Editing an antibody Fv against a bacterial acylphosphatase, round by round

The target is an acylphosphatase from the Bacteroidota/Chlorobiota group, possibly one domain of a longer protein.

Target: MKKNNMMREWVTRHIIVRGRVQGVGFRVFVRDVAVAFDIRGWVKNNPDGSLELVAHGIKENFQSFVEQIEIGPPSSRVDQVEVQTSEIDTSDSMFRIIA

The starting binder is an antibody Fv with a heavy chain (HC) and a light chain (LC), each numbered sequentially from its first residue.

Starting design: VH: QVQLQESGAELVRPGASVKLSCKASGYNIIKYIINWVKQRPGQGLEWIGNILPVIDIANYNQKFKDKATLTVDKSSNTAYIQLSSPTSEDSAVYYCTRLTSKGDYWGQGTTLTVSA VL: DIQLTQSPALMSASPGEKVTMTCSASSSVGKMYWYQQKPRSSPKPWIYLTSNLASGVPARFSGSGSGTSYSLTISSMEAEDAATYYCQQRSGFPFTFGGGTKLELK

Predicted starting complex, target first:
């Protein structure tokens, strides 16, 4: 059985996206990109108009994931992306949209 | 070392479809967004569109949606732009770029000339 | 579409002079990117995220701004700074560039 000696570094990030980021298909865009990069976690719209994510995945894929988020879907305007370290429950194997 | 190497200059007649290439080295092109930019002499820079290979989506500037087709070949690590029905207005330098929040990578540009 | 208007379109400066050029957006953007381009060369990344200098850019350059108003400043003009400078926004599709400011050595 192959063992964790080849383990890649997993990271967890808490991300806030500001701008015109609600009502523009952004949560679906984030989920689609996250699935493609094997990123686990969730995304939601906040009452203040921002988009909030917790994202958990292999470190090598996070740079590309964040670059996609910084661009966003065509109808969006991304003004700021705040990225912080975070803890996440690793029992979640999916990326979900939560209200 | 990330590099984008574009194909050589092209001379075509009006109406003859043309495909320009952009080979990435130093990274896997599938994982990142590739943008295309047009520059006509004396006209500044225009964004044509981009391609997100990981989810197989291309986004086009409305001005170019019926002119340009963006693709990526995973096996050759190469992006392409195909220009349909070229006219003299399509004579320009075409750049492929990887735009990042911490700096960009630009190809050297491909000069396309559409002769009358 | 977000239109970027650069001013002035053309300017001259003597060595040692302070140079300021502007880029105005038709609607609010979060960040601005700047490029330097010399004749027969590709655009070179110059300033990213409004105020960060790209690799190899001399410290005499700076960028600032927010919302709809952005600027690029050279604290002391050098002969090698003569070029065309373009601003770019990536906040909304289509991405757009300004028309450029051509800076000439006087």
């Amino acid at each position: 059985m192959k063992k964790n000696n080849m383990m890649r570094e997993w990271v967890t990030r808490h991300i806030i996206v500001r701008g015109r980021v609600q009502g523009v298909g952004f949560r679906v865009f984030v989920r689609d990109v996250a699935v493609a990069f094997d990123i686990r976690g969730w995304v939601k719209n906040n009452p203040d108009g921002s988009l909030e994510l917790v994202a958990h995945g292999i470190k090598e894929n996070f740079q590309s994931f964040v670059e996609q988020i910084e661009i966003g879907p065509p109808s969006s305007r991304v003004d700021q992306v705040e990225v912080q370290t975070s803890e996440i429950d690793t029992s979640d194997s999916m990326f979900r949209i939560i209200a | 070392q990330v590099q984008l190497q574009e194909s050589g200059a092209e001379l075509v007649r009006p109406g003859a479809s043309v495909k320009l290439s952009c080979k990435a080295s130093g990274y896997n092109i599938i994982k990142y967004i590739i943008n295309w930019v047009k520059q006509r002499p004396g006209q500044g820079l225009e964004w044509i569109g981009n391609i997100l290979p990981v989810i197989d989506i291309a986004n086009y500037n409305q001005k170019f949606k019926d002119k340009a087709t963006l693709t990526v070949d995973k096996s050759s690590n190469t992006a392409y732009i195909q220009l349909s029905s070229p006219t003299s207005e399509d004579s320009a330098v075409y750049y492929c770029t990887r735009l990042t929040s911490k700096g960009d990578y630009w190809g050297q540009g491909t000069t396309l000339t559409v002769s009358a | 579409d977000i239109q970027l208007t650069q001013s002035p379109a053309l300017m001259s400066a003597s060595p040692g002079e302070k140079v300021t050029m502007t880029c105005s957006a038709s609607s609010s953007v979060g960040k601005m990117y700047w490029y330097q381009q010399k004749p027969r060369s590709s655009p070179k990344p110059w300033i990213y995220l409004t105020s960060n200098l790209a690799s190899g850019v001399p410290a005499r350059f700076s960028g600032s701004g927010s919302g709809t108003s952005y600027s690029l400043t050279i604290s002391s003009m050098e002969a090698e700074d003569a070029a065309t400078y373009y601003c770019q926004q990536r906040s909304g599709f289509p991405f757009t560039f300004g028309g450029g400011t051509k800076l000439e050595l006087k």

The structures here are computed, and so is every effect, judged by comparing a prediction model's interface scores; nothing was measured in a lab.

The first round makes one edit, HC K31→T in CDR-H1. Predicted binding is greatly reduced, and the parent sequence stays as it was. In the parent, K31 lies against the target's F37 and hydrogen-bonds to N61, on a helix. With T31 the model no longer places the binder with confidence. A likely reason is that threonine is shorter and carries no charge, so it cannot replace what lysine does here.

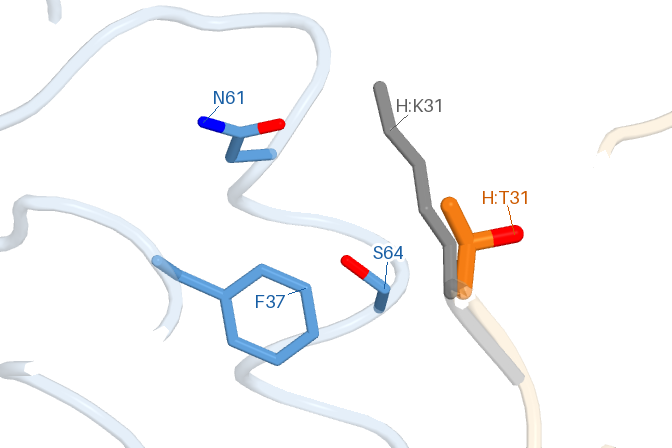
HC K31→T in close-up, with the old side chain in gray, the new one in orange and the target's F37, N61 and S64 in blue. Only one of the repeated predictions is pictured each time, with dashes for its possible hydrogen bonds; the text counts only contacts that most of the models share.

The next round turns to the light chain, with LC K31→E in CDR-L1. The edit makes a much poorer predicted binder and is dropped. K31 has only a marginal contact with the target's D79, yet with E31 the predicted pose becomes unreliable. The edit swaps a positive charge for a negative one beside an acidic residue, and repulsion may be part of the cause.

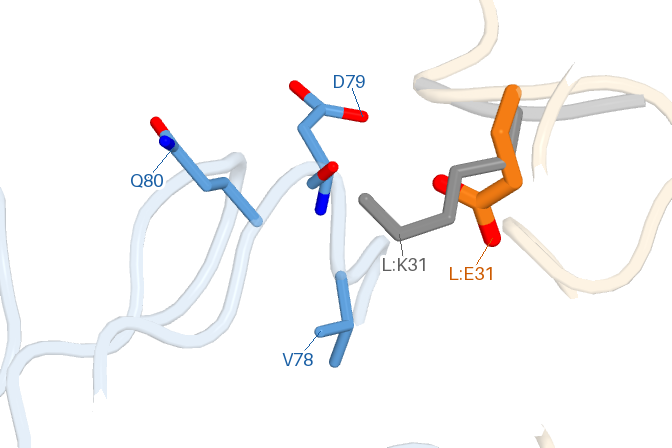
LC K31→E in close-up, with the target's V78, D79 and Q80.

In CDR-L3, the third round tests LC F93→Y. Predicted affinity increases strongly, and Y93 joins the parent sequence. Both side chains rest against the target's I71 and P74, so the ring's main contacts are kept. The listed gain is nearby, where the side chain of LC K31 now hydrogen-bonds to the backbone of V78. Tyrosine keeps the aromatic ring and adds a polar hydroxyl, which probably suits this mixed surface at the end of a helix.

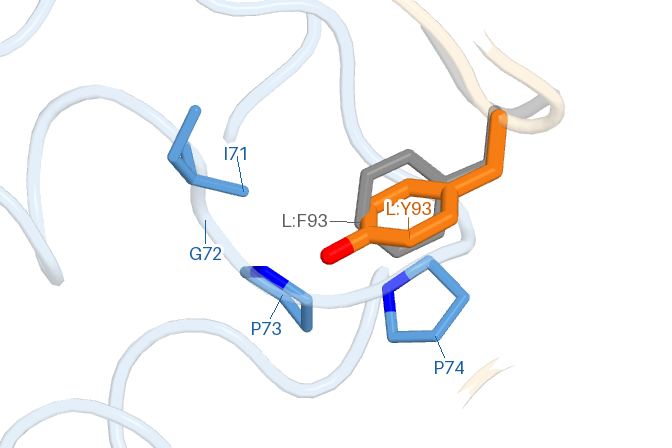
LC F93→Y in close-up, with the target's I71, G72, P73 and P74.

Round four pairs two heavy-chain edits, V54→P in CDR-H2 and S101→V in CDR-H3. Together they are predicted to destabilize the complex badly, and neither is kept. V54 sits against the target's A36 and F37, while S101 hydrogen-bonds to E70. Neither new residue has a dependable predicted contact. Valine cannot make serine's side-chain hydrogen bond, but the round cannot say which edit does the harm.

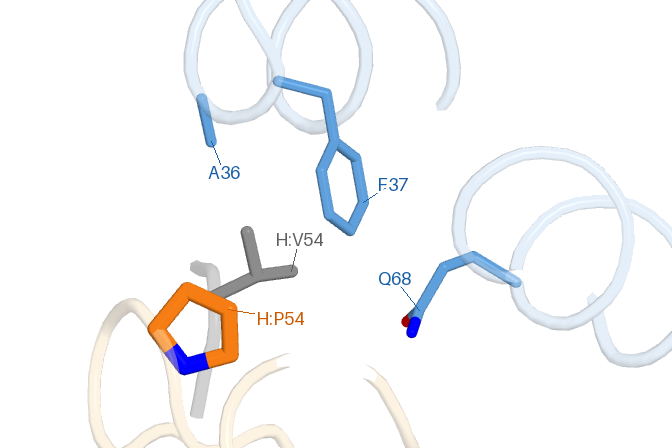
HC V54→P in close-up, with the target's A36, F37 and Q68.

HC position 31 returns in round five, now as K31→R. This is a better predicted binder, and R31 is carried forward. K31 touched F37, hydrogen-bonded to N61 and used its backbone to bond Q68. R31 keeps the N61 and Q68 bonds, gives up F37, and adds a salt bridge to E60, a hydrogen bond to that residue's backbone and another to S64. Nearby, HC S101 shifts its bonding from E70 to E67 while resting against E70, and HC R98 loses its salt bridge with E67. Arginine keeps the positive charge and can form several hydrogen bonds, which plausibly suits this polar, acidic stretch of helix.

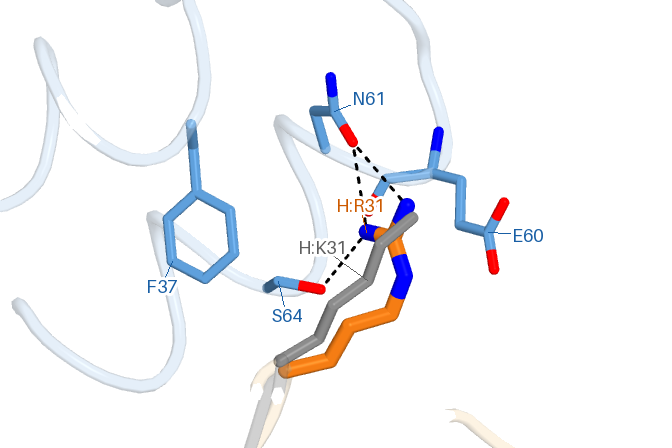
HC K31→R in close-up, with the target's F37, E60, N61 and S64.

Next door, round six makes the edit HC Y32→W. Predicted binding is much reduced, and the parent sequence stands. Y32 lies against the target's S64 and E67; W32 touches both and reaches Q63 as well. The larger ring comes at a cost to its neighbor, because R31 loses its packing against E60 and its bonds to S64 and Q68. Tryptophan's bulk may be crowding arginine out.

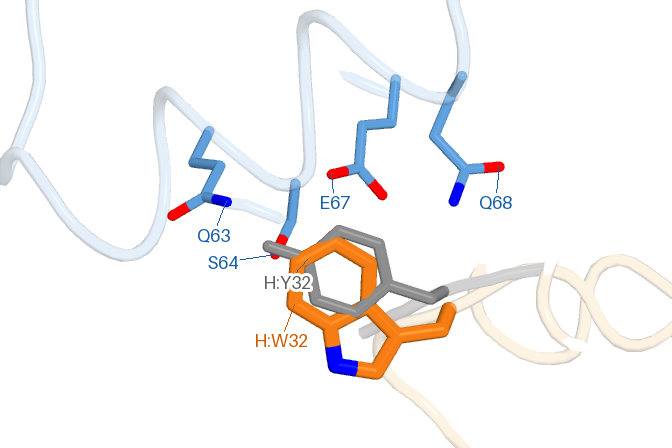
HC Y32→W in close-up, with the target's Q63, S64, E67 and Q68.

Round seven places a positive charge in CDR-H3 with HC T100→K. Predicted affinity decreases, and the edit is not kept. Lysine might be expected to pair with the target's E67, but K100 hardly meets it, whereas T100 rested against it. R98 regains its salt bridge with E67 and Y32 gains a bond to S64, yet S101 loses its E67 bonds and its contact with E70. The added charge seems to rearrange the loop more than it helps.

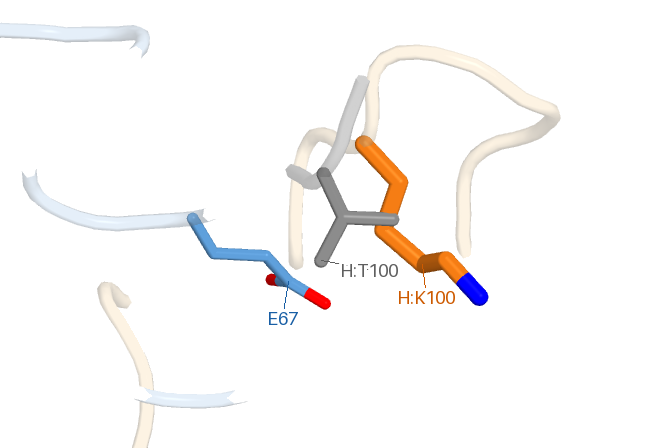
HC T100→K in close-up, with the target's E67.

Two edits arrive together in round eight, HC I30→N and LC K31→R. The pair is a poorer predicted binder, and the parent sequence is unchanged. I30 had a slight contact with the target's F37, and N30 has no lasting one. On the light chain, R31 trades K31's bond to the V78 backbone for a salt bridge with E70. HC S101 also loses its bonds to E67. The new salt bridge evidently does not make up for the rest, though the two edits cannot be separated.

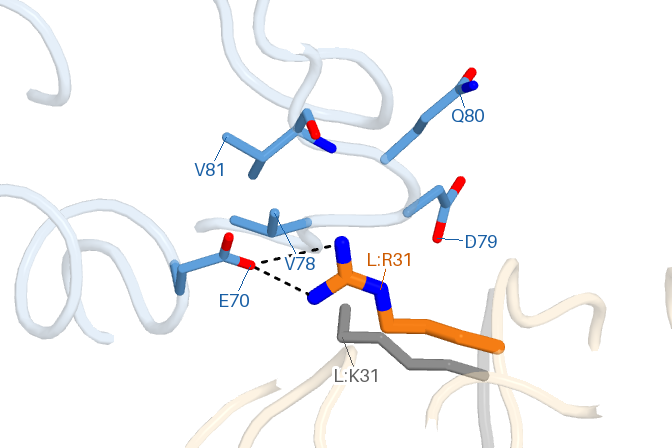
LC K31→R in close-up, with the target's E70, V78, D79, Q80 and V81.

Round nine combines HC V54→A with LC Y93→F, the second undoing an earlier edit. Predicted binding falls sharply, and both are dropped. A54 still touches the target's F37 but no longer A36, as expected of a smaller side chain. F93 keeps I71 and P74, but the backbone pairing between LC S91 and V78 disappears. Both changes may contribute, and their shares are unknown.

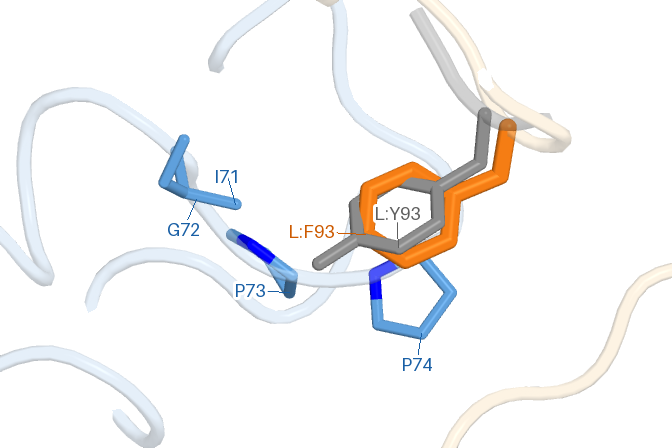
LC Y93→F in close-up, with the target's I71, G72, P73 and P74.

Round ten tries HC R31→N. The edit is predicted to destabilize the complex severely, so R31 stays. Arginine's network with the target's E60, N61, S64 and Q68 has no trustworthy replacement, as the model finds no settled placement for N31. Asparagine is polar but short and uncharged, so it cannot form the salt bridge to E60.

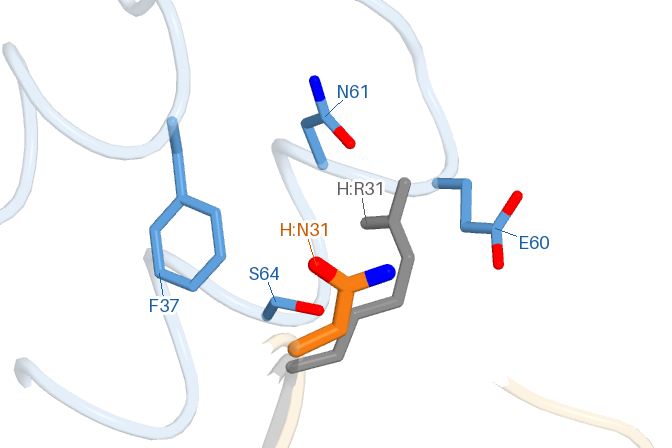
HC R31→N in close-up, with the target's F37, E60, N61 and S64.

Round eleven edits the light chain twice, with T50→A in CDR-L2 and F95→L in CDR-L3. Together they give a better predicted binder, and both enter the parent sequence. Position 50 has no steady contact with the target before or after. L95, like F95, rests against I71. The visible gains are at LC K31, which now forms a salt bridge with E70 and bonds to its backbone instead of V78's, and at LC G30, whose backbone bonds to D79. Leucine stays hydrophobic without the aromatic ring, but the credit cannot be divided between the edits.

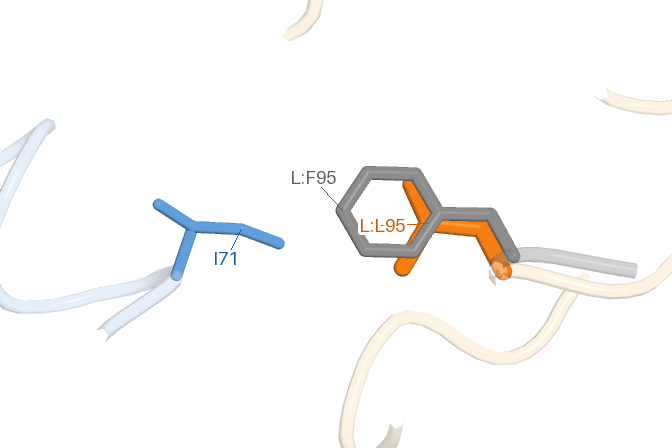
LC F95→L in close-up, with the target's I71.

In round twelve the edit is HC I55→L, in CDR-H2. Predicted binding is essentially unchanged, and I55 is retained. Both residues sit against the target's F29, D32 and V33, and the only listed loss is V54's contact with A36. That fits a swap between two hydrophobic side chains of the same size.

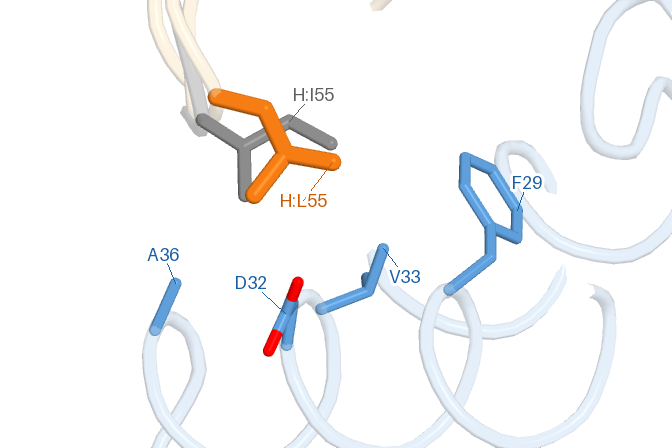
HC I55→L in close-up, with the target's F29, D32, V33 and A36.

Round thirteen joins HC N59→T with HC T100→V. The result is a far poorer predicted binder, and neither edit survives. On contacts alone this is puzzling: T59 rests against the target's P74, which N59 scarcely met, and V100 stays against E67 as T100 did. The one listed loss is between LC L95 and I71, which hardly accounts for so large a drop.

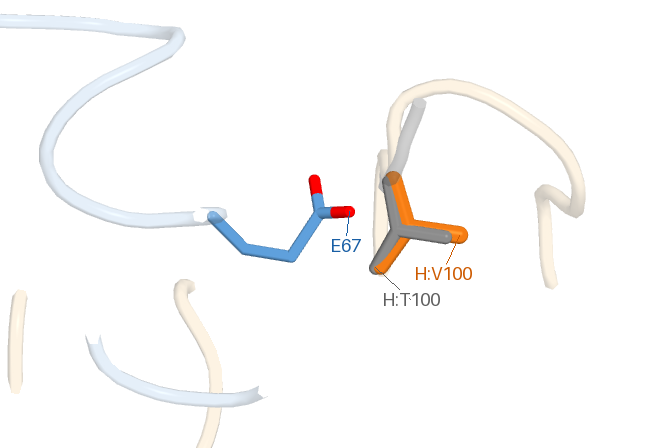
HC T100→V in close-up, with the target's E67.

Round fourteen goes back to HC position 55 with I55→D. Predicted affinity drops heavily, and I55 remains. D55 leaves F29, D32 and V33 behind, and the binder settles in a different pose, where D55 forms a salt bridge with the target's R13 and lies against K59. A negative charge suits neither the greasy F29 and V33 nor the acidic D32, which may be why the original placement is lost.

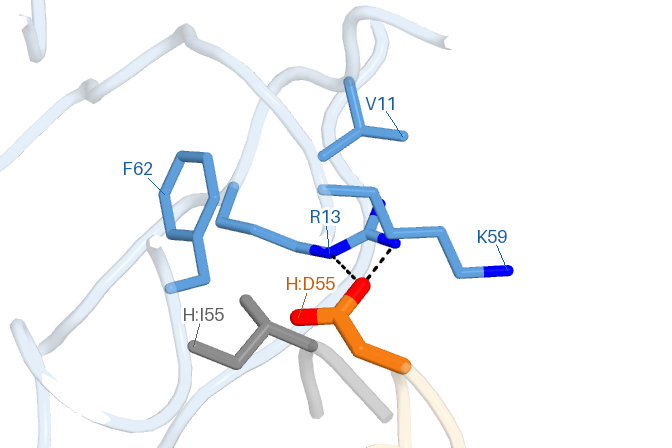
HC I55→D in close-up, the old binder laid onto the new pose, with the target's V11, R13, K59 and F62.

Round fifteen makes the edit LC R90→Y, in CDR-L3. Predicted binding is strongly reduced, and R90 stays. R90 only grazes the target's I71 and V78, while Y90 sits firmly against I71. Even so, LC Y93 loses its side-chain bond to the backbone of G72, and HC Y32 loses its contact with S64. The new aromatic ring probably disturbs neighbors that matter more.

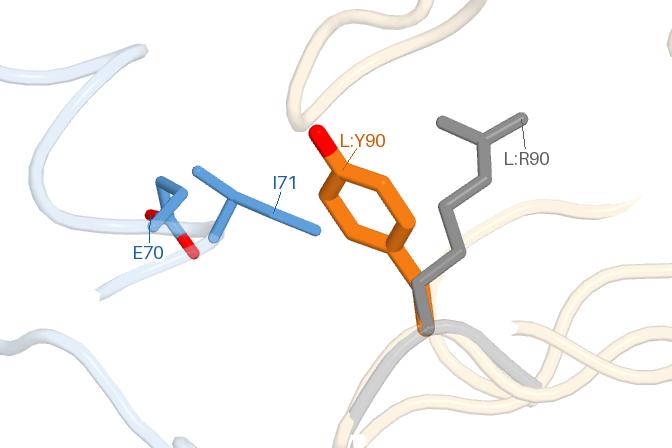
LC R90→Y in close-up, with the target's E70 and I71.

Round sixteen tests HC V54→R. This is a much poorer predicted binder, and V54 is kept. R54 bonds to the backbone of the target's A36 and rests against it, but loses F37, and the whole pose shifts. R31 then gives up its E60 packing and its bonds to N61 and Q68. A long, charged side chain seems a poor replacement for a small hydrophobic one here.

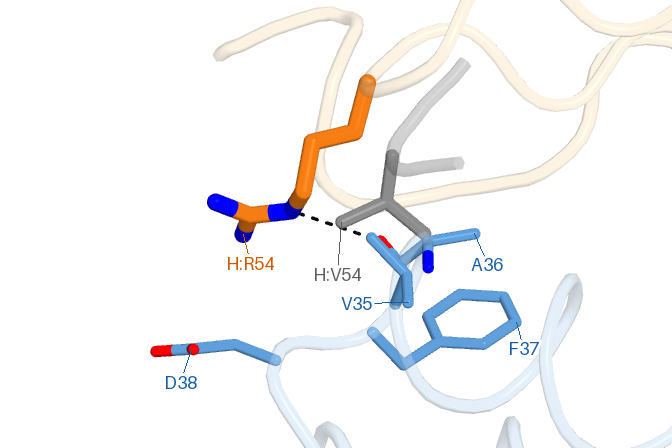
HC V54→R in close-up, the old binder laid onto the new pose, with the target's V35, A36, F37 and D38.

The last round revisits HC position 31 with R31→F. The edit is predicted to destabilize the complex greatly, and the parent sequence stands. R31 has its salt bridge with E60 and its bond to N61; for F31, the model offers no reliable pose. Phenylalanine has no charge to offer E60, which probably outweighs any appeal to nearby F37.

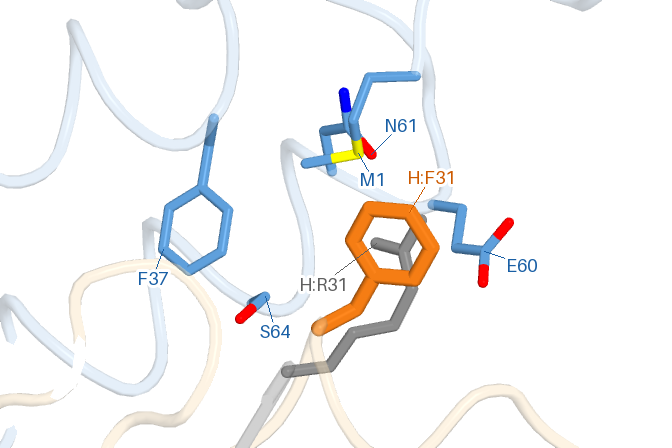
HC R31→F in close-up, with the target's M1, F37, E60, N61 and S64.

The best design overall is therefore the parent sequence from round eleven, with HC K31→R and LC T50→A, F93→Y and F95→L. It is a far better predicted binder than the start.

Final design: VH: QVQLQESGAELVRPGASVKLSCKASGYNIIRYIINWVKQRPGQGLEWIGNILPVIDIANYNQKFKDKATLTVDKSSNTAYIQLSSPTSEDSAVYYCTRLTSKGDYWGQGTTLTVSA VL: DIQLTQSPALMSASPGEKVTMTCSASSSVGKMYWYQQKPRSSPKPWIYLASNLASGVPARFSGSGSGTSYSLTISSMEAEDAATYYCQQRSGYPLTFGGGTKLELK

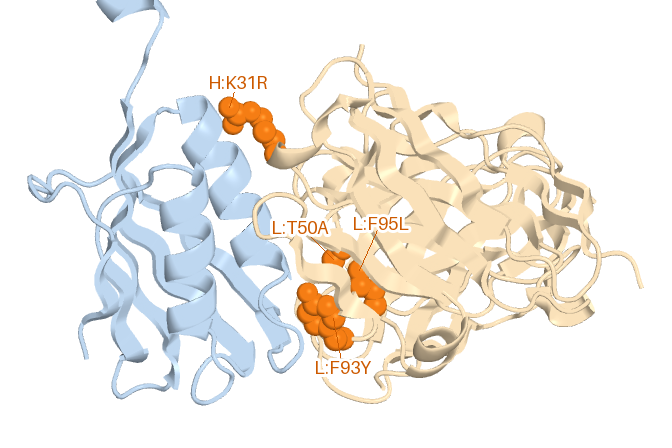
The whole final complex, with the target in pale blue, the binder in pale orange and the side chains that differ from the start as orange spheres.

What does this target want from a binder? The predictions favor a long, positively charged side chain at HC 31, facing E60 and N61: arginine beats lysine, while threonine, asparagine and phenylalanine all fail. HC 55 needs a hydrophobic residue against F29 and V33, where isoleucine and leucine do equally well and aspartate does not. HC 54 favors valine over arginine; alanine and proline also lost, but only alongside other edits. HC 32 prefers tyrosine to the bulkier tryptophan, and HC 100 prefers threonine to lysine.

On the light chain, tyrosine at 93 is favored beside I71 and P74. Position 31 should not be acidic, and its lysine can pair with E70. R90 is best left alone despite its slight contact. Leucine at 95 looks suitable against I71, though it was tested only together with T50→A. Above all, avoid judging an edit by its own new contacts: several gained some and still lost, often as neighboring contacts disappeared.